The target is a five-fold beta-flower protein from Fulvivirga. Its binding site combines a hydrophobic surface, formed largely by strands and a helix, with loops that carry charged and polar groups.

Target sequence: MIEVKNNSGQVLFKIENNTLTNNQGQELLFLDDGTVKNAGGRTLLTINGKDAISIMDDKPIISCVDGNIINLSGQVIGKVEGATTQEEMTFGAGGYILLA

Starting binder, an 82-residue minibinder: MRVRIPPFEPPGGPFYVEIEEEDGKLYLKAGAPAESIEEALQWIKIFLQKEVKDEEEYQRIIERVRRALERGEPVTVEIKKR

In silico complex, binder last:
């Protein structure tokens, strides 16, 4: 339903039920109360609007604007399609930076 | 800036990133728990995203680091400021 794509249009990940999976169906990241957790339960990012925030220093590392995944240099590096909330979009962008 | 990533032998952390600043002194900048190479890479990606501005350079560095972690080898990468 929600798809995370690179700039070539390849679907890299899918998001359903606050869970990000790869194309093999492995559940890799989880969105829980505004946090992004990996499969081991470790919190890596928090979500603040358009920005995914590093737990290490509380600074943004990636953003999602209108479905465009944007790095800190302002380059579009991928897309999140099919999301209905900003939180889902930003979760997808966070997944892109952690996994792609 | 030079970033040294020591060999990682899972399971178990902590995982380290060491930074050599312009004064030649080695500083321990980040220690993070990691249970797998994938988790160590997640921390490294978070750290390097702010340090490497060029996306192509970033991806080349990440690939070098991934290979070193898989081989159980140390790796040093040089990051140009600005």
């Amino acid at each position: 339903m929600i798809e995370v794509k690179n700039n070539s249009g390849q679907v890299l990940f899918k998001i359903e039920n606050n869970t990000l999976t790869n194309n093999q169906g492995q559940e890799l990241l989880f969105l829980d109360d505004g946090t992004v957790k990996n499969a081991g339960g470790r919190t890596l990012l928090t979500i603040n609007g358009k920005d995914a925030i590093s737990i290490m220093d509380d600074k943004p590392i990636i953003s999602c604007v209108d479905g465009n995944i944007i790095n800190l240099s302002g380059q579009v590096i991928g897309k999140v399609e099919g999301a209905t909330t900003q939180e889902e979009m930003t979760f997808g962008a966070g997944g892109y930076i952690l996994l792609a | 800036m030079r970033v040294r990533i020591p060999p990682f032998e899972p399971p178990g952390g902590p995982f380290y990133v060491e930074i050599e600043e312009e004064d030649g002194k080695l500083y321990l900048k980040a220690g993070a728990p990691a249970e797998s190479i994938e988790e160590a890479l997640q921390w490294i990606k978070i750290f390097l995203q702010k340090e490497v501005k060029d996306e192509e350079e970033y991806q080349r560095i990440i690939e070098r680091v991934r290979r070193a972690l898989e081989r159980g080898e140390p790796v040093t990468v040089e990051i140009k400021k600005r």

The binder's first helix lies across the target's L44, L45, I61 and L98, with neighbouring loops and the second helix reaching the edges of the site. Each trial mutates the baseline, meaning the best design so far, and is compared with it. Every structure here is a model, and every verdict on binding is computed rather than measured.

## Trial 1: E55->S

E55, in the binder's second helix, hydrogen-bonds to the target's N71 and rests against I77. Shortening it with E55->S seems, in the prediction, to hurt binding. Serine only grazes the target's Q75 and is probably too short to reach either former partner. The baseline keeps E55.

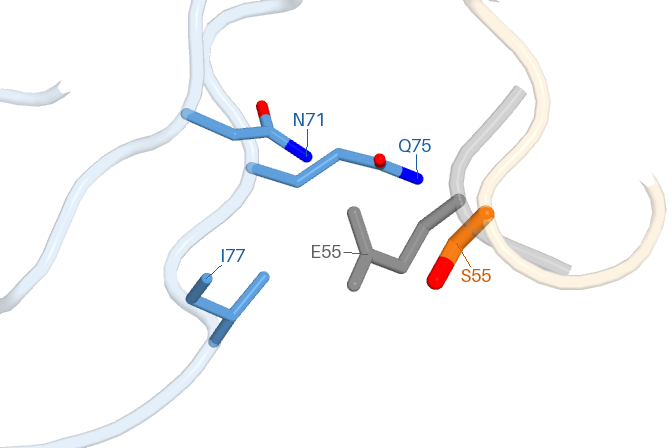
E55->S near N71, Q75 and I77, with the old side chain gray, the new one orange and target residues blue. Throughout, dashed lines are the polar contacts of just the one model drawn; a bond that most other predictions lack is treated as absent in the text.

## Trial 2: Q49->R and K50->R

In the binder's first helix, Q49 touches the target's I61 and I97, while K50 forms a salt bridge with D57 and touches I61 and L72. With Q49->R and K50->R together, predicted affinity rises.

R49 retains the contact with I61. R50 keeps the salt bridge and adds hydrogen bonds to the target backbone at K59 and P60. Arginine's broad guanidinium group can serve several acceptors at once, which may explain the gain, although the pairing prevents crediting either mutation alone. Both enter the baseline.

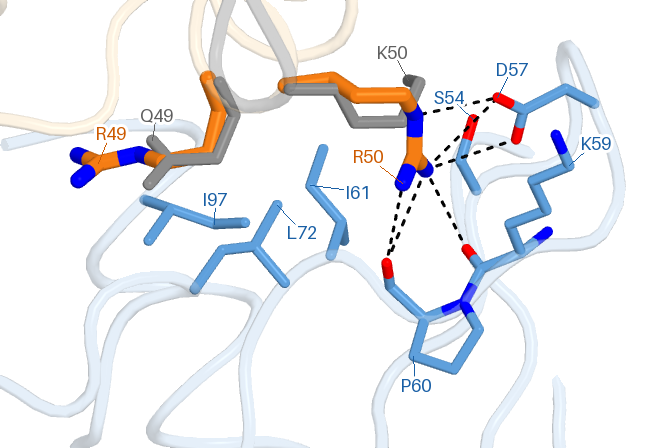
Q49->R and K50->R with target residues including D57, K59, P60, I61 and L72.

## Trial 3: R49->W

The binder's R49 leans on the target's I61. Given R49->W, the variant is expected to fall short of the baseline. Tryptophan hydrogen-bonds to the I61 backbone and reaches N71, L72, I77 and I97 as well. However, the binder's K53 loses the target's L72 and S73, and its E55 loses I77. The large ring may win its contacts at its neighbours' expense, and R49 stays.

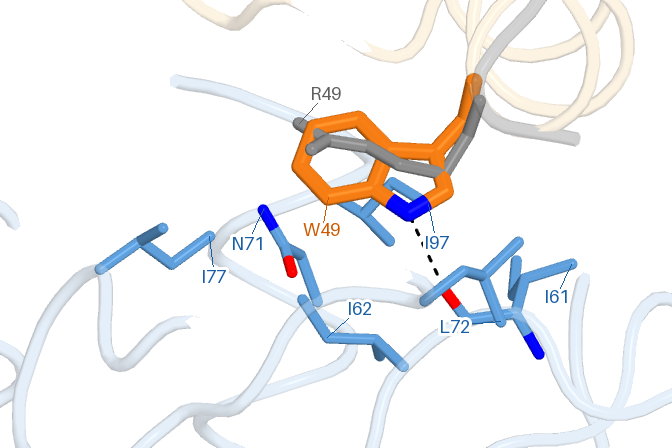
R49->W among the target's I61, N71, L72, I77 and I97.

## Trial 4: E55->Q

The binder's E55 still engages the target's N71 and I77. Once E55->Q is introduced, the modelled interaction weakens. Glutamine keeps I77 and makes a backbone hydrogen bond with the target's Q75, but the bond to N71 disappears. Since the two side chains are similar in size, the carboxylate, a strong hydrogen-bond acceptor, seems to matter. E55 is retained.

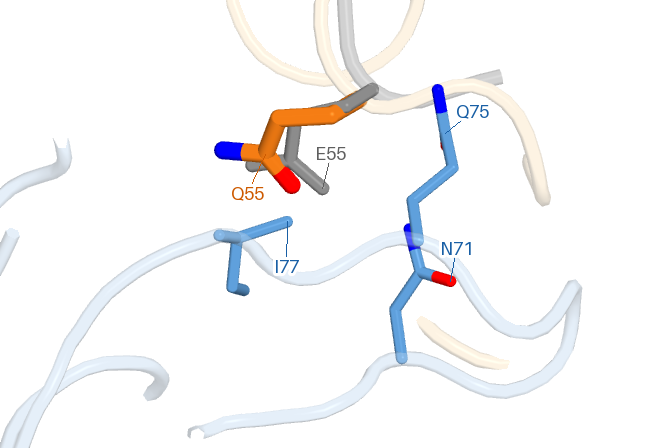
E55->Q beside the target's N71, Q75 and I77.

## Trial 5: P33->M and R49->E

The binder's loop residue P33 sits against the target's R42, and its R49 against I61. If we introduce P33->M and R49->E, we see much looser predicted binding. M33 makes a backbone hydrogen bond with R42, and E49 touches I61 and I97, so the contacts offer little explanation. Losing proline's rigidity or reversing the charge at 49 could be responsible. Neither mutation is kept.

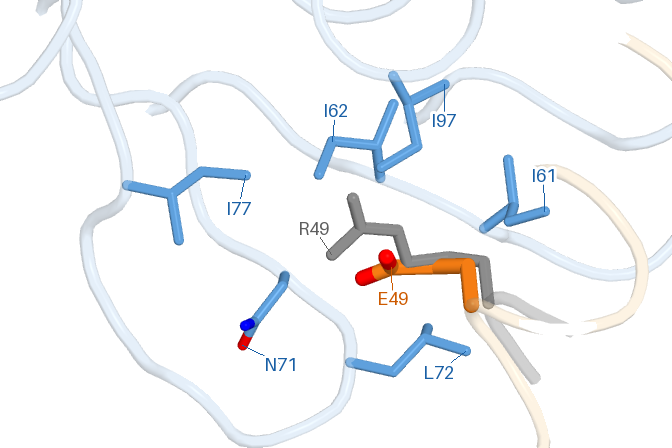
R49->E with the target's I61, N71, I77 and I97.

## Trial 6: I46->E

I46, in the middle of the binder's first helix, nestles among the target's L44, L45, M56, I61 and L98. The mutation I46->E appears to hurt predicted binding badly. The variant cannot be placed reliably on the target, so there are no new contacts to read. Burying a carboxylate among hydrophobic side chains would strip away its water with little compensation. I46 remains.

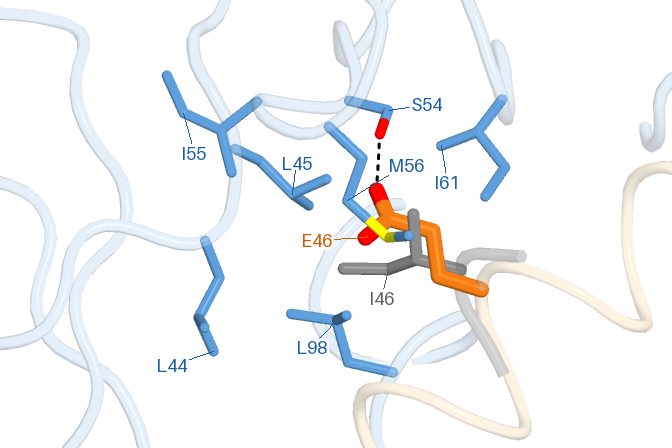
I46->E amid the target's L44, L45, M56, I61 and L98.

## Trial 7: I46->F

The same binder isoleucine, in the same hydrophobic cluster, now becomes aromatic. Through I46->F, predicted affinity falls steeply. Phenylalanine keeps isoleucine's partners and adds the target's S54, but the binder's Q42 loses its hydrogen bond to N38 and its K53 leaves L72. The ring may be too bulky to let the helix sit as before, suggesting that shape matters alongside hydrophobicity. The baseline is unchanged.

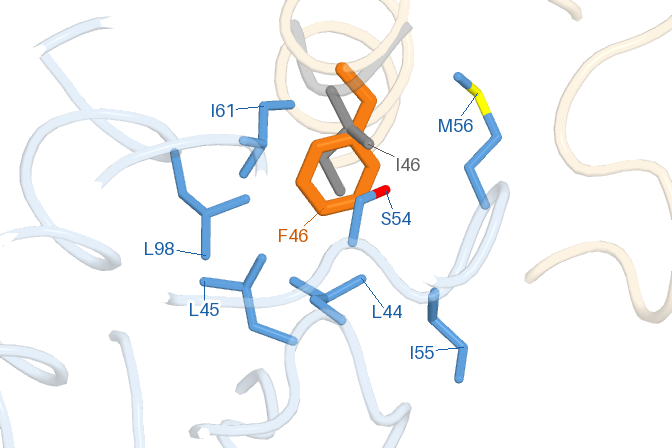
I46->F with the target's L44, L45, S54, M56, I61 and L98.

## Trial 8: E35->I

E35, in the binder loop before the first helix, only brushes the target's R42. Given E35->I, the variant is expected to bind about as well as the baseline. Isoleucine finds no lasting partner, though the binder's P7, F8 and Q42 pick up the target's M56, R42 and L98, respectively. In this design the glutamate apparently has little to lose. The mutation is not adopted.

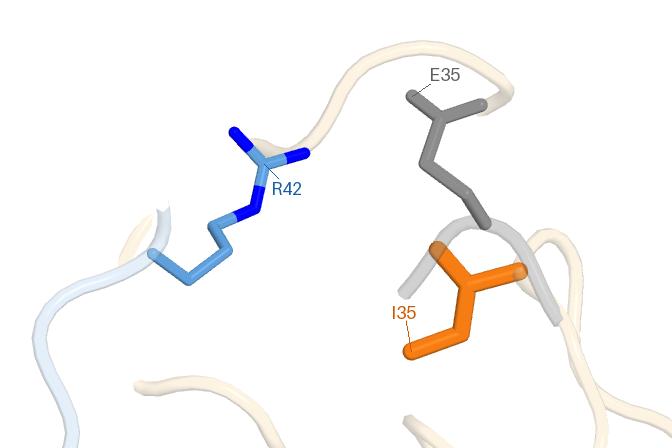
E35->I near the target's R42.

## Trial 9: E39->T and R49->K

E39, early in the binder's first helix, hydrogen-bonds to the target's N38 and forms a salt bridge with R42, while the binder's R49 touches I61. Once E39->T and R49->K are introduced, the predicted interaction weakens sharply, and no trustworthy arrangement of the complex emerges. Short, neutral threonine cannot replace the salt bridge, a plausible cause, but lysine may share the blame. Both are discarded.

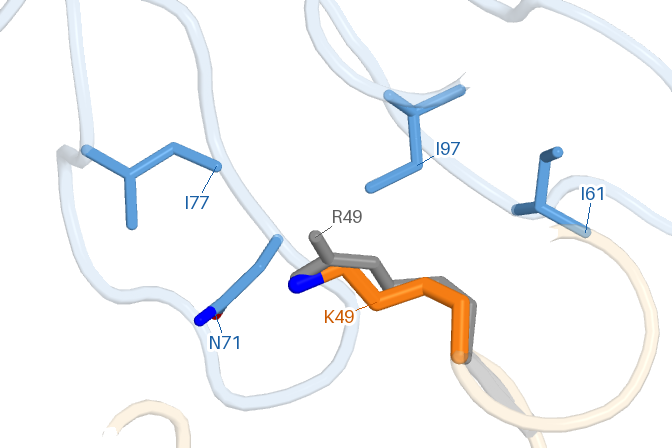
R49->K near the target's I61, N71, I77 and I97.

## Trial 10: E55->Y

We return to the binder's E55 and its target partners N71 and I77. If we introduce E55->Y, the model shows far looser binding. Tyrosine touches I77 but makes no bond to N71. The binder's R50 also loses its hydrogen bond to the target's K59 backbone and lies close to that lysine's positive charge. The ring probably adds a disturbance of its neighbours to the cost of the missing bond. E55 stays.

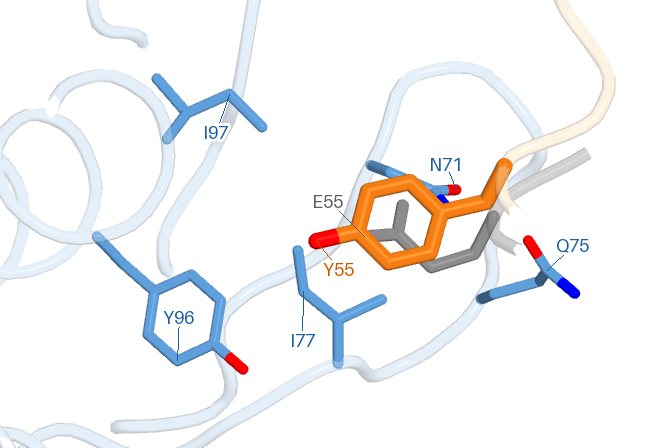
E55->Y with the target's N71, Q75, I77, Y96 and I97.

## Trial 11: K45->V

K45, in the binder's first helix, lies against the target's L98 and hydrogen-bonds to the backbone of L98 and A100, at the end of the chain. The computed verdict on K45->V is that it hurts binding greatly. Valine still touches L98 but has no side-chain donor, and the binder's I46 loses the target's L45 and I61. Lysine's reach and charged tip likely help secure the helix here, and K45 is kept.

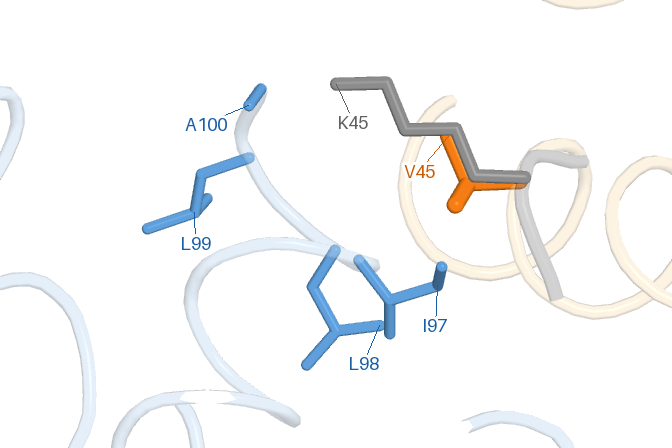
K45->V beside the target's I97, L98, L99 and A100.

## Trial 12: P11->E

P11 lies in a binder loop with no persistent target contact. When the binder is modified by P11->E, its predicted affinity holds roughly steady. Glutamate finds no partner either, as might be expected away from the interface. The baseline keeps P11.

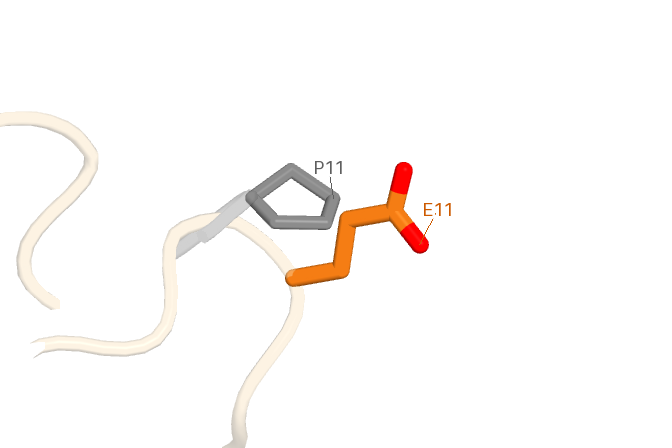
P11->E, with no target residue near enough to be drawn.

## Trial 13: G31->L

G31, in the binder's third strand, has no lasting contact with the target. Given G31->L, the variant is expected to surpass the baseline. Leucine reaches the target's M56, and the binder's E35 now forms a salt bridge with R42. Covering the methionine with a hydrophobic side chain is a plausible benefit, as is a better-placed loop just after the strand. L31 joins the baseline.

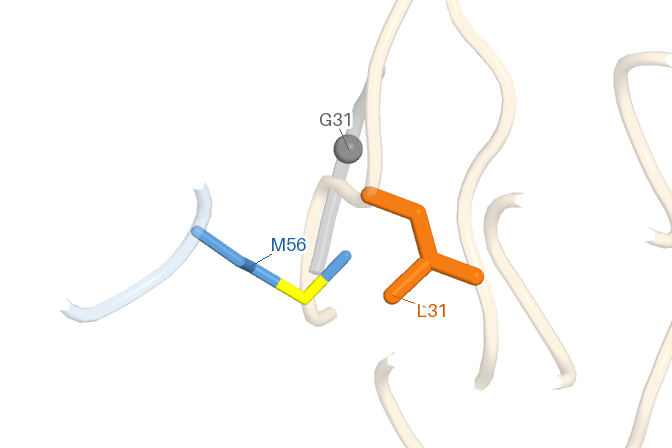
G31->L next to the target's M56.

## Trial 14: A32->P

The next binder residue, A32, is in a loop and has no steady hold on the target. Once A32->P is introduced, the modelled interaction strengthens. Proline takes over the contact with the target's M56 from the binder's L31, and R50 lies more closely against the target's D57. Meanwhile, the binder's I46 and K53 lose contact with L44 and L72, respectively. Proline restricts the backbone, so it may hold the loop in a shape suited to binding. P32 is carried forward alongside L31.

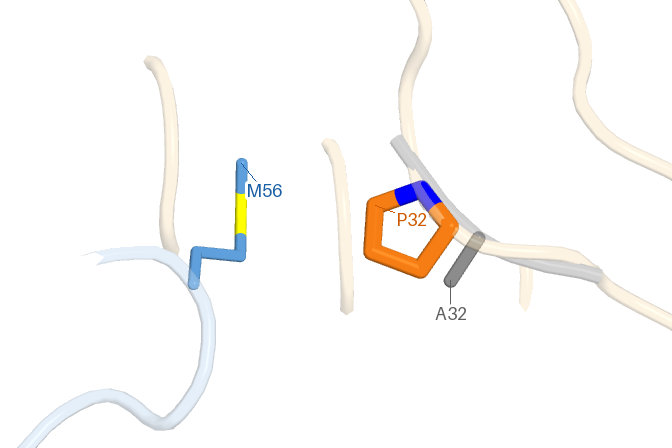
A32->P next to the target's M56.

## Trial 15: I46->K

In the updated baseline, the binder's I46 touches the target's M56, I61 and L98. If we introduce I46->K, we see much looser predicted binding, with no dependable placement on the target. Lysine, like glutamate before it, would bring a charge into a hydrophobic cluster, which seems to tolerate neither sign. I46 stays.

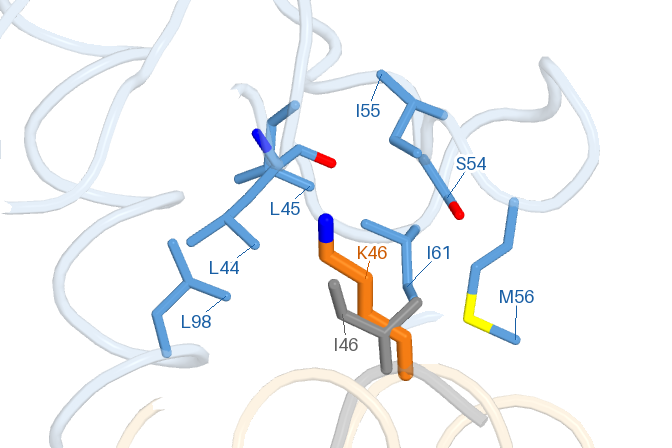
I46->K, laid onto the earlier design's pose, among the target's L44, L45, M56, I61 and L98.

## Trial 16: E39->L

The binder's E39 bridges the target's N38 and R42. On its own, E39->L seems to hurt binding in the model. Leucine touches N38 but can supply neither the hydrogen bond nor the salt bridge. This polar edge apparently calls for a polar, preferably acidic, partner, so E39 is retained.

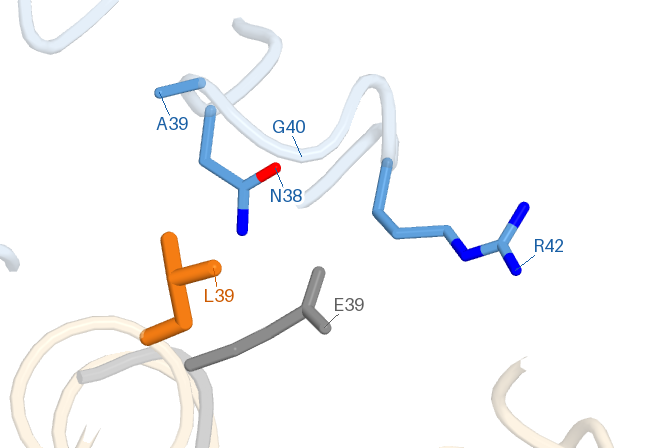
E39->L near the target's N38, A39, G40 and R42.

## Trial 17: E39->W and I46->F

The binder's E39 holds the target's N38 and R42, and its I46 meets M56, I61 and L98. Through E39->W and I46->F, predicted affinity drops a long way. W39 lies against R42 and L44 without glutamate's polar bonds, while F46 adds L45 and S54. The binder's Q42 loses its bond to N38, as in the earlier F46 variant, and its P33 and W43 let go of the target's R42. Either ring could contribute to the decline, and neither is kept.

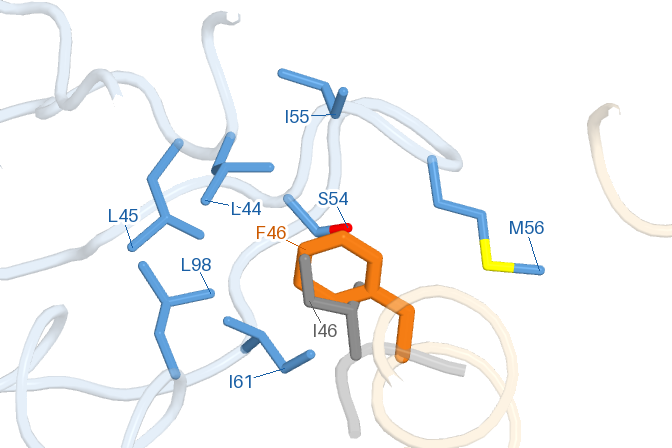
I46->F among the target's L45, S54, M56, I61 and L98.

## Trial 18: E55->M

The binder's E55 now makes a backbone hydrogen bond with the target's Q75 as well as engaging N71 and I77. Given E55->M, the variant is expected to fall far short of the baseline, and its position on the target is uncertain. Methionine has the length but is a poor hydrogen-bond acceptor, again pointing to the importance of the N71 bond. E55 remains.

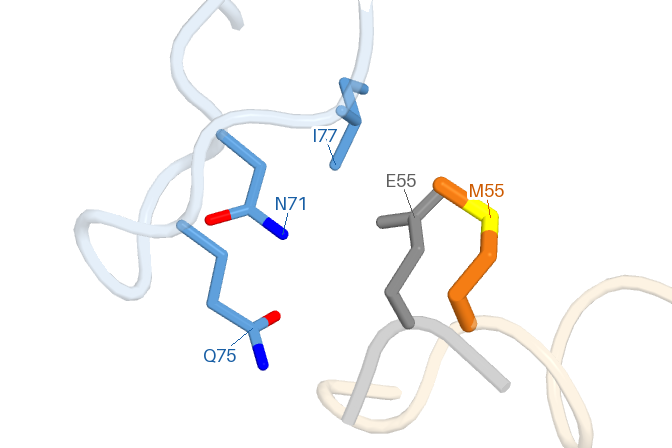
E55->M beside the target's N71, Q75 and I77.

## Trial 19: R49->K

The binder's R49 rests on the target's I61. Once R49->K is introduced alone, the predicted interaction weakens. Lysine touches I97 instead, the binder's R50 sits less closely against D57, and its E55 loses the backbone bond with Q75. Positive charge alone is apparently not enough, and arginine's shape may better preserve the neighbouring contacts. R49 is kept.

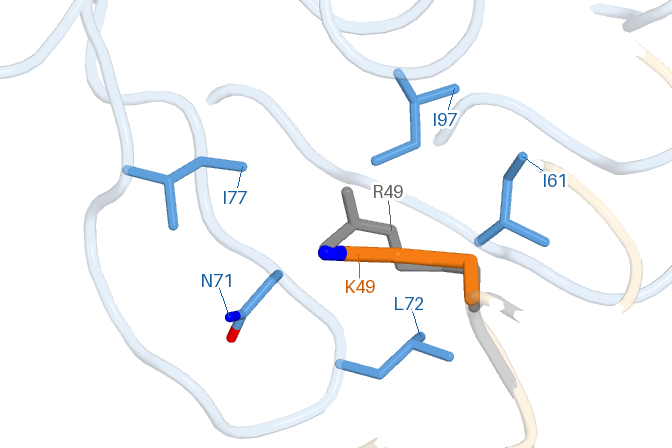
R49->K with the target's I61, N71, L72, I77 and I97.

## What the target wants

The best design comes from trial 14 and carries G31->L, A32->P, Q49->R and K50->R. Its interface is modelled with confidence, and it is predicted to bind far better than the starting design.

Final binder: MRVRIPPFEPPGGPFYVEIEEEDGKLYLKALPPAESIEEALQWIKIFLRREVKDEEEYQRIIERVRRALERGEPVTVEIKKR

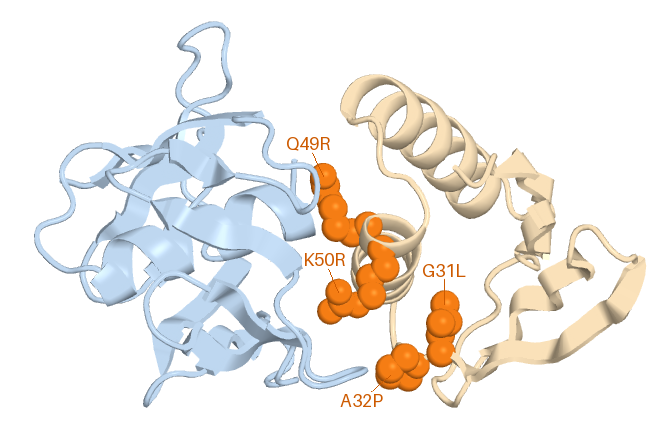
The final complex, with the target pale blue, the binder pale orange and side chains that differ from the start as orange spheres.

The predictions favor a closely fitted hydrophobic centre. Isoleucine at binder position 46 suits the target's M56, I61 and L98, whereas either charge or a phenylalanine ring fares much worse. The binder's W43 and Q42 cover adjoining surface, though neither is tested by mutation. Leucine at 31 and proline at 32 each improve the prediction near the target's M56.

Around that centre, the predictions favor long polar side chains with specific partners. The binder's E39 serves the target's N38 and R42, K45 the backbone of L98 and A100, R50 the loop from D57 to P60, and E55 the side of the site around N71. At binder position 49, arginine does better than lysine or tryptophan. Position 11 seems indifferent to the change tried, as does 35 before its salt bridge forms.

The changes to avoid are those that bury a charge in the centre, shorten or neutralize the polar anchors, or add a large ring that gains contacts while its neighbours lose theirs.